# A nanobody against a putative cyanobacterial aldolase

The target was a putative 4-hydroxy-4-methyl-2-oxoglutarate aldolase from Cyanophyceae.

Target sequence: MSNLICSTSDQSILTITDLAQQKNITSSIFFDAVRFIKQQKPGVVLGLAPKRGIRKMIGVIKRTARFELIGDRPPKDANFMVNVPIGGIIAIEIGPSAGPNTPIGSIVEQSLYQQGVAGIVIGGRLRDVESIPEERSIWALGTTCCGAYGELWEEEVDCPISILGTRVTLESLIVADESGIVVSPPLTPREVEIVGKFVDADNYAQFLVQHKGMNSNDAKDKASECFGLL

Starting nanobody, numbered sequentially along the chain: QVQLVESGGALVQPGGSLRLSCAASGFTFKNYDMRWYRQAPGKEREWVAGILSVGGITSYEDSVEGRFTISRDDARNTVYLQMNSLKPEDTAVYYCTKPRRVWDFDPDNWYWGQGTQVTVSS

Co-folded model of the target and the binder:
């Protein structure tokens, strides 16, 4: 019943991914924590949805690519799927003039997965959805049958990109769930510890409201004090 | 009663330096994060820099990063803003502020000082 109590528990968590193995980090709590730490709003991407069975994605952007309409250029193979860092998230910008075309279908997705990619964020559509396994972490605007060869040009890889108006760069932190995607600058281990405090404070505030009848403002104040978030 | 009093604002030439101070009272200063905001005539207040009580973590708005340094002296209940390489665009009234509570992100509900005028003019 009341397993949530005020604690002075220890540190030692180095990364957001390490923290995620120990605590349930939501996009909403991560938004608040980053806003507290950086004293300004983090980036937010709204309008993408998970297109496969994994509906929570936490990690670090290790690859970006920007695509635009091919125009008069001759077709060529894309490079963004080559030598992708293990465990990273890939983010793809597709320019507004590109219509329904996408560089991400089942073959490319399988190649990324075999290289150890942890997730994919597409500022566009996903192709071949029926051929992609359910245990994948992929956020996109929707689906399409339209491929990229002869239609899209890979303008630049590992550059700053824009996903639905939100800047995404290498080493950006991503927390995505049903509420949306939060895009954060890198956090130090000390800052990750503060994120953990926000998770604990939120849990304790909910306990105080639910089981002690405290009003929400008083519960948040007490939780903040308990976990050193003043 | 929480009080925040800024000082150190002056007229300075471009490229010059200033150090702003904010004397705080009415709360346990060492336990709270502190922030600097600025407001140019006819514009909205904008965040400049912040310093957390936890770990002395600092943060800066992009246009001032590398030029401004926020610091605090908990023994003197004072937060500072060292401003170097000043530009005409830095002309504003500078305020120190603290939130009322952690999840209160509406600056209209925070505690604000009276402000100190910084003018960067050739």
């Amino acid at each position: 019943m009341s397993n949530l109590i005020c604690s002075t528990s220890d540190q030692s968590i180095l990364t957001i991914t390490d923290l995620a193995q120990q605590k349930n980090i939501t996009s909403s709590i991560f938004f608040d924590a980053v806003r507290f730490i950086k004293q300004q709003k983090p980036g937010v991407v709204l309008g993408l949805a998970p297109k496969r069975g994994i509906r929570k994605m936490i990690g670090v952007i290790k690859r970006t690519a920007r695509f635009e309409l091919i125009g008069d250029r001759p077709p060529k193979d894309a490079n963004f799927m080559v030598n992708v860092p293990i465990g990273g998230i890939i983010a793809i910008e597709i320019g507004p003039s590109a219509g329904p075309n996408t560089p991400i279908g089942s073959i490319v997705e399988q190649s990324l997965y075999q290289q150890g990619v942890a997730g994919i964020v597409i500022g566009g559509r996903l192709r071949d959805v029926e051929s992609i396994p359910e245990e994948r972490s992929i956020w996109a605007l929707g689906t399409t049958c339209c491929g990229a060869y002869g239609e899209l040009w890979e303008e630049e890889v590992d550059c700053p990109i824009s996903i639905l108006g939100t800047r995404v760069t290498l080493e950006s932190l991503i927390v995505a769930d049903e509420s949306g995607i939060v895009v954060s600058p890198p956090l130090t281990p000390r800052e990750v510890e503060i994120v953990g405090k926000f998770v604990d404070a939120d849990n304790y505030a909910q306990f105080l409201v639910q089981h002690k009848g405290m009003n929400s403002n008083d519960a948040k104040d007490k939780a903040s004090e308990c976990f050193g978030l003043l | 009663q929480v009080q925040l009093v800024e000082s150190g604002g002056a007229l300075v030439q471009p490229g010059g330096s200033l150090r702003l101070s904010c004397a705080a009272s009415g709360f346990t200063f060492k336990n709270y994060d502190m922030r600097w905001y600025r407001q140019a005539p006819g514009k909205e207040r904008e965040w400049v820099a912040g310093i957390l009580s936890v770990g002395g973590i600092t943060s800066y708005e992009d246009s001032v990063e590398g030029r401004f340094t926020i610091s605090r002296d908990d023994a003197r209940n004072t937060v500072y803003l060292q401003m170097n390489s000043l530009k005409p665009e830095d002309t504003a009234v500078y305020y120190c502020t603290k939130p009322r509570r952690v999840w209160d992100f509406d600056p209209d509900n925070w505690y604000w000082g009276q402000g100190t005028q910084v003018t960067v003019s050739s």

All structures and binding outcomes here were predicted by modeling the two proteins together, not measured.

## CDR2 and its CDR1 neighbors

The first candidate, I57R+S59D, was predicted to destabilize the complex severely relative to the starting nanobody, which remained the template. In CDR2, I57 had rested against target R190, E191 and I194, while S59 hydrogen-bonded to the backbone of target K38. The candidate had no reliable binding pose, so its contacts were unknown. Arginine may have been repelled by R190, or aspartate may have lost the backbone bond.

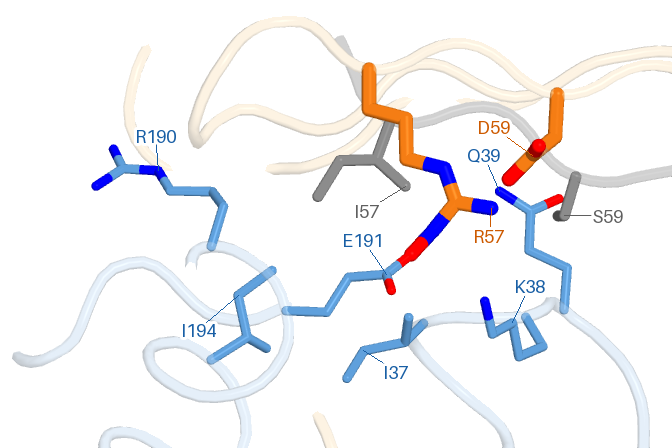
I57R+S59D near target K38, R190, E191 and I194, with old side chains in gray, new ones in orange and target residues in blue. Throughout, dashed lines are the polar contacts of just the one model drawn; only those that persist from model to model count as bonds in the text.

With Y32G+G50N, predicted affinity was much lower. Binder Y32 had leaned on target L230, and G50 had grazed target Q39. No convincing pose remained, perhaps because glycine removed aromatic packing or asparagine crowded a tight space.

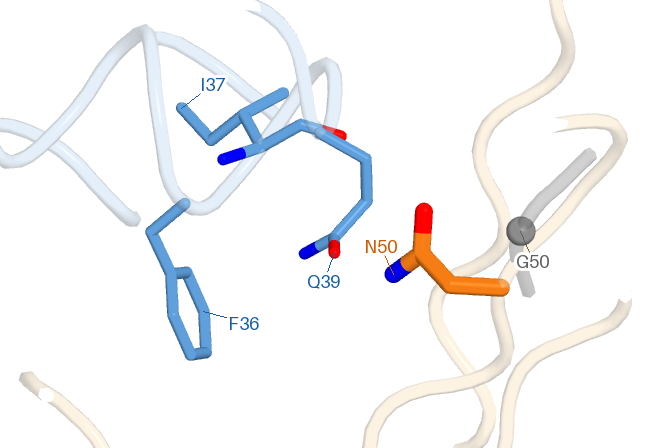
G50N beside target F36, I37 and Q39.

F29S+G56D was expected to help and became the template. Binder position 29 made no steady target contact before or after, whereas the new D56 brushed target R190, suggesting some charge attraction. Elsewhere, binder R101 gained packing against target D221, while I57 lost its packing against R190 and W103 its hydrogen bond to target D32. These mixed changes did not clearly explain the gain.

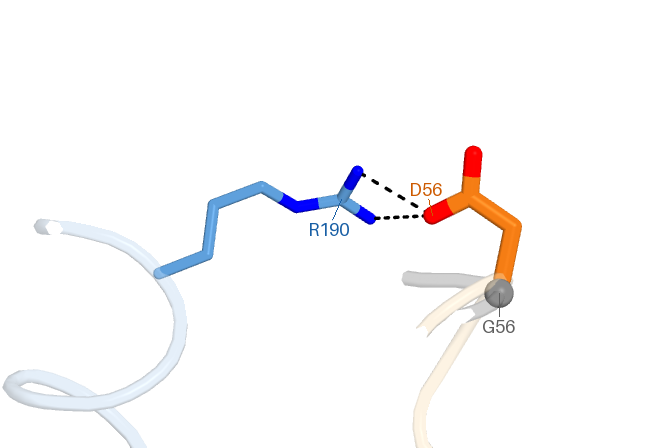
G56D beside target R190.

## The CDR3 aromatics and the surfaces around them

D56Q+F105K was predicted to destabilize the complex strongly. Binder F105 had packed against target D32 and R35, with a backbone hydrogen bond to the latter. The candidate could not be placed with confidence. Lysine may have been unwelcome beside the target's arginine, although the loss of D56's charge near R190 could also have mattered.

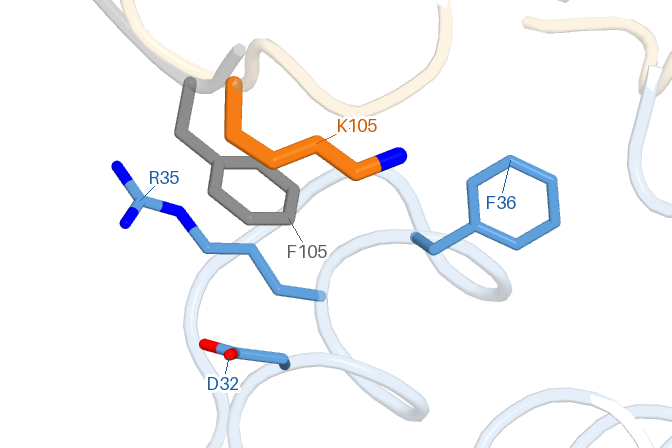
F105K laid onto the template's pose, with target D32, R35 and F36.

Predicted affinity was also far lower for I51F+W103H. Binder I51 had only skimmed target Q39, but W103 had lain against target D32, F198, A201 and K220. No dependable pose emerged. Histidine was probably too small and polar to cover that surface, and phenylalanine may have disturbed the base of CDR2.

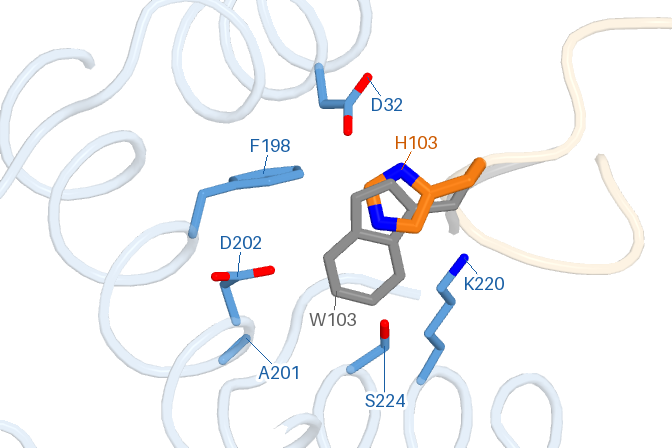
W103H among target D32, F198, A201 and K220.

N31F+R35T was expected to hurt badly. In the template, N31 lightly touched target L230, and the binder's own R35 lay against target Q39. The new arrangement was uncertain, but threonine plausibly lacked arginine's reach, or the added ring fitted poorly.

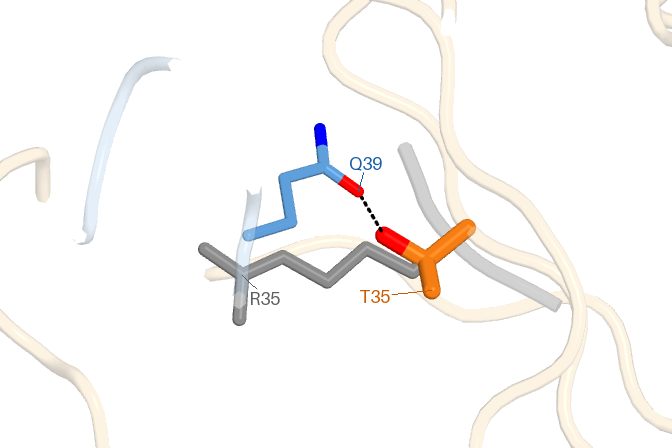
Binder R35T beside target Q39.

For I51L+L52Y, the prediction was a greatly destabilized complex. Binder L52 had made a hydrophobic contact with target F36, and the candidate found no clear pose. Tyrosine may have been too bulky there, though even the conservative change at position 51 could have shifted the loop.

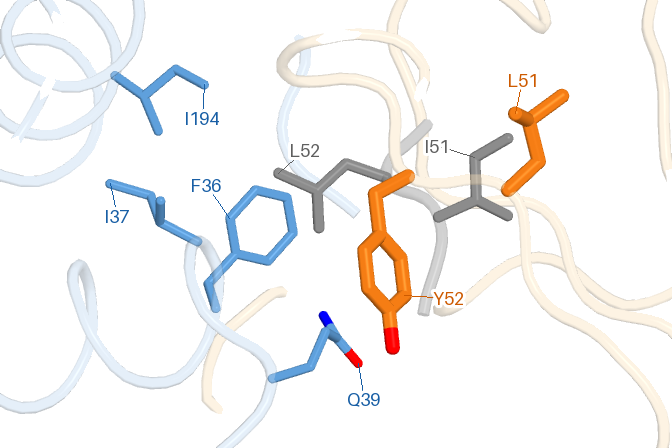
I51L+L52Y near target F36, Q39 and I194.

V54Q+W103E gave much lower predicted affinity. Binder V54 had packed against target I194 and L229, while W103 covered the patch around target F198. Both mutations put polar groups onto largely nonpolar surfaces, where the cost of shedding water might explain the lack of a credible pose.

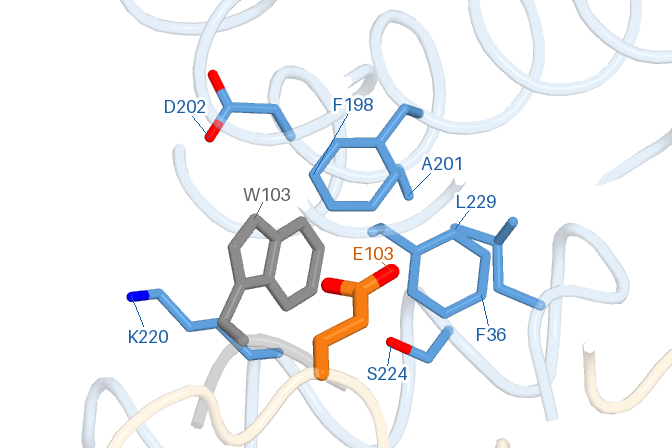
W103E laid onto the template's pose, near target F198, A201, D202 and K220.

I57D+D108G was predicted to destabilize the complex markedly. Binder I57 had contacted target E191 and I194, whereas D108 had no regular partner on the target. The binding geometry was unresolved. Repulsion between the new aspartate and E191 was one possible cause, and a looser CDR3 another.

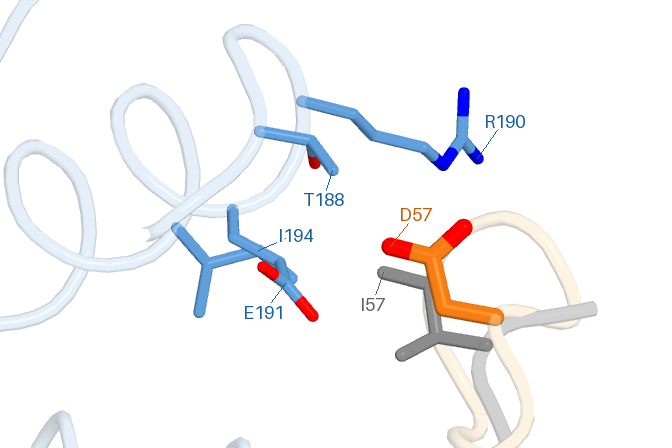
I57D near target R190, E191 and I194.

## Where the loops met the target's helices

Y32L+G55Q+R101S left predicted affinity about the same, and the template was kept. Where G55 had merely grazed target R190, Q55 made a backbone hydrogen bond to it, hydrogen-bonded to E193 and packed against I194. However, S101 lost the arginine's salt bridge to target D221 and its packing against N217, and L32 lacked the tyrosine's faint contact with target L230. Gains in CDR2 may have offset losses elsewhere.

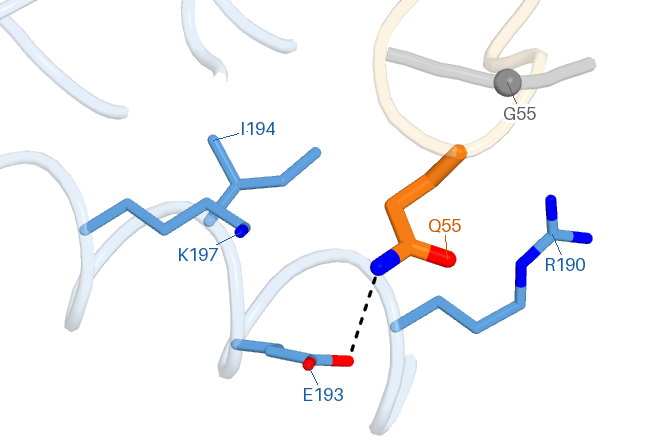
G55Q with target R190, E193, I194 and K197.

V102A+W103Y was expected to hurt greatly. Binder V102 had nestled among target F36, F198, S224, L229 and L230, next to W103. Shrinking both side chains probably left this mostly hydrophobic site underfilled, and no trustworthy pose was found.

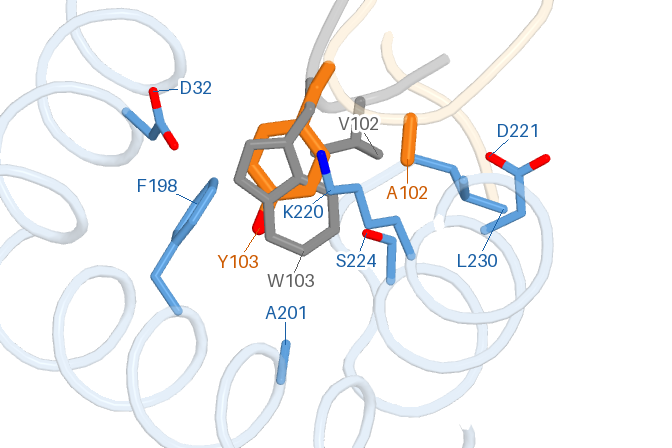
V102A+W103Y near target F198, A201, K220, S224 and L230.

With D56G+F105Y, predicted affinity was far lower. Position 56 gave up its light contact with target R190, and the ring that had met target D32 and R35 acquired a hydroxyl. The candidate had no well-defined pose. Since the starting nanobody had docked with G56, suspicion fell on the hydroxyl, but F105Y was never tested alone.

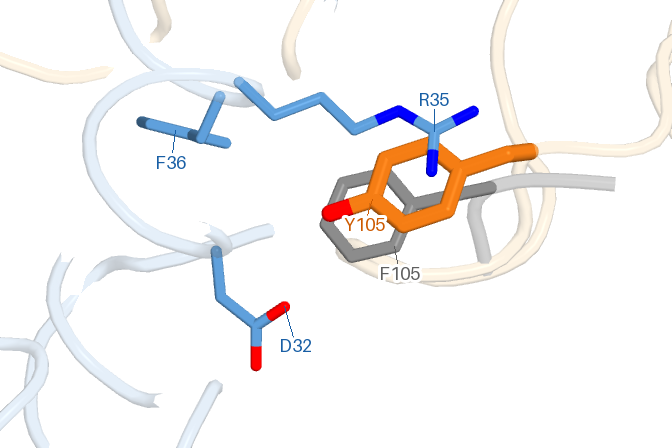
F105Y beside target D32, R35 and F36.

R35N+I51Q was predicted to destabilize the complex severely. Both original binder residues had bordered target Q39, and their replacements yielded no reliable model. Asparagine, like threonine earlier, may have been too short at position 35, while glutamine may have weakened the hydrophobic support beneath CDR2.

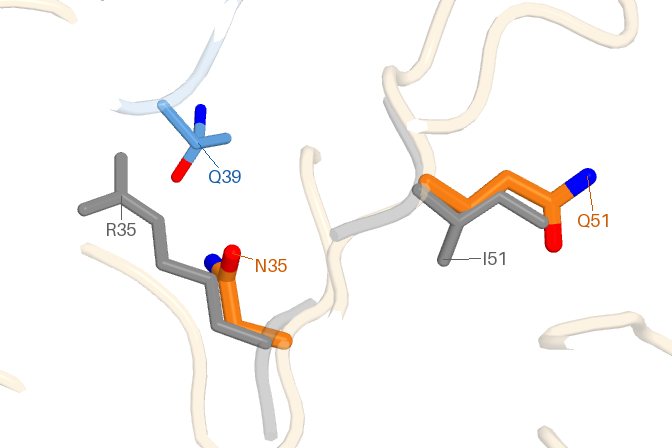
Binder R35N+I51Q beside target Q39.

G55Y+I57V was predicted to stabilize the complex, and both mutations were carried forward. In place of glycine's glancing contact, Y55 packed against target R190, I194 and K197 and hydrogen-bonded to E193. Tyrosine seemed suited to this helix face, offering a ring to the nonpolar parts of the side chains and a hydroxyl to the carboxylate. The smaller V57 kept its contact with target E191 but lost I194, and binder V54 now reached K197. The two mutations' contributions were not separated.

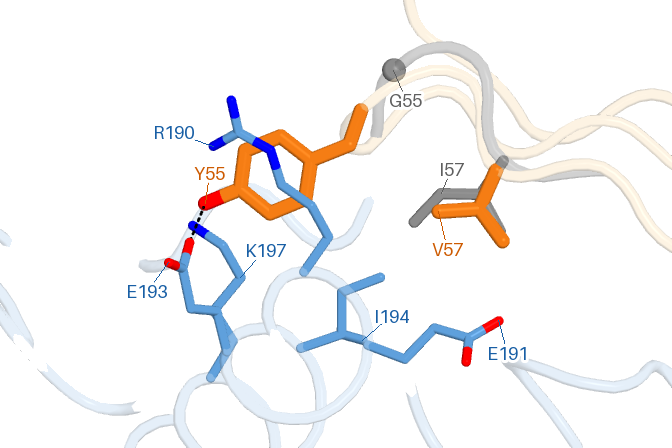
G55Y+I57V with target R190, E191, E193, I194 and K197.

Against this template, G50S+I51N+Y55Q had much lower predicted affinity. It removed the Y55 ring from the target helix and altered two binder residues near target Q39, leaving no convincing pose. Q55 had been tolerated in another background, so the changes at positions 50 and 51 were the likelier cause.

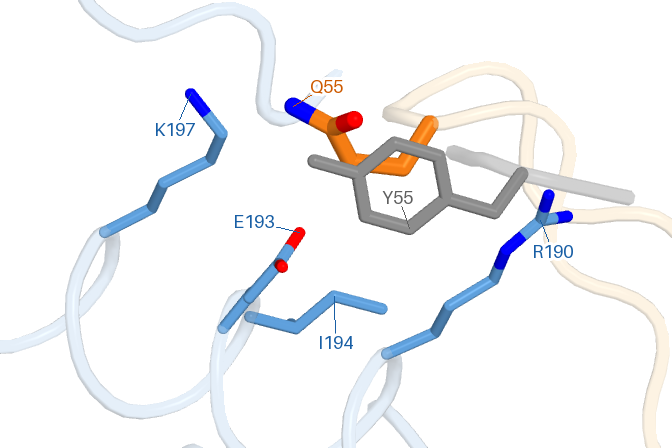
Y55Q with target R190, E193, I194 and K197.

K30R+Y32R+N109D gave higher predicted affinity and became the template. Binder K30 had made no steady target contact, but R30 formed a salt bridge with target E225 and packed against L230, perhaps owing to arginine's longer reach and broader charged group. Positions 32 and 109 had no consistent target partner before or after. Binder S53 also gained contact with L230, V54 exchanged target L229 for F36, and binder D33 lost its contact with F36. The salt bridge was a plausible source of the gain, though no candidate isolated it.

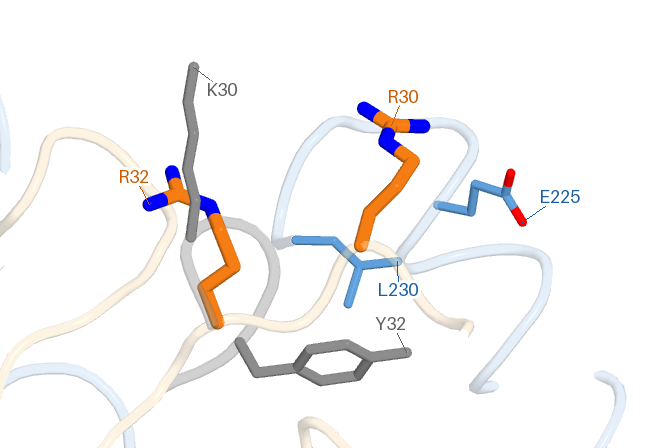
K30R+Y32R near target E225 and L230, with the old binder laid onto the new pose.

## The interface as a whole

The best design combined F29S+G56D, G55Y+I57V and K30R+Y32R+N109D. Its predicted affinity was far higher than the starting nanobody's, and its interface was modeled with confidence.

Final nanobody: QVQLVESGGALVQPGGSLRLSCAASGFTSRNRDMRWYRQAPGKEREWVAGILSVYDVTSYEDSVEGRFTISRDDARNTVYLQMNSLKPEDTAVYYCTKPRRVWDFDPDDWYWGQGTQVTVSS

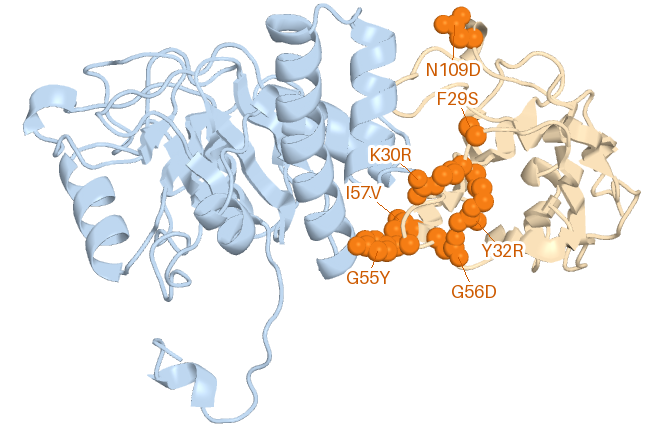
The final complex, with the target in pale blue, the binder in pale orange and side chains that differ from the start as orange spheres.

The predictions favored a hydrophobic center: binder V102 and W103 around target F198, L52 and V54 against target F36, and F105 against target R35 and F36. Beside it, binder R35 and W47 hydrogen-bonded to target Q39. At the edges, the favored design placed arginines at positions 30 and 101 opposite target E225 and D221, a hydrogen-bonding aromatic at 55 along the helix bearing E193, an aspartate at 56 and a branched aliphatic residue at 57.

The predictions disfavored candidates that shrank the central side chains or made them more polar, put a charge at 57, shortened binder R35, or altered G50 or I51. Because mutations always came in groups, these warnings applied to combinations rather than to single residues. Overall, the models favored keeping the hydrophobic center intact while adding complementary contacts around it.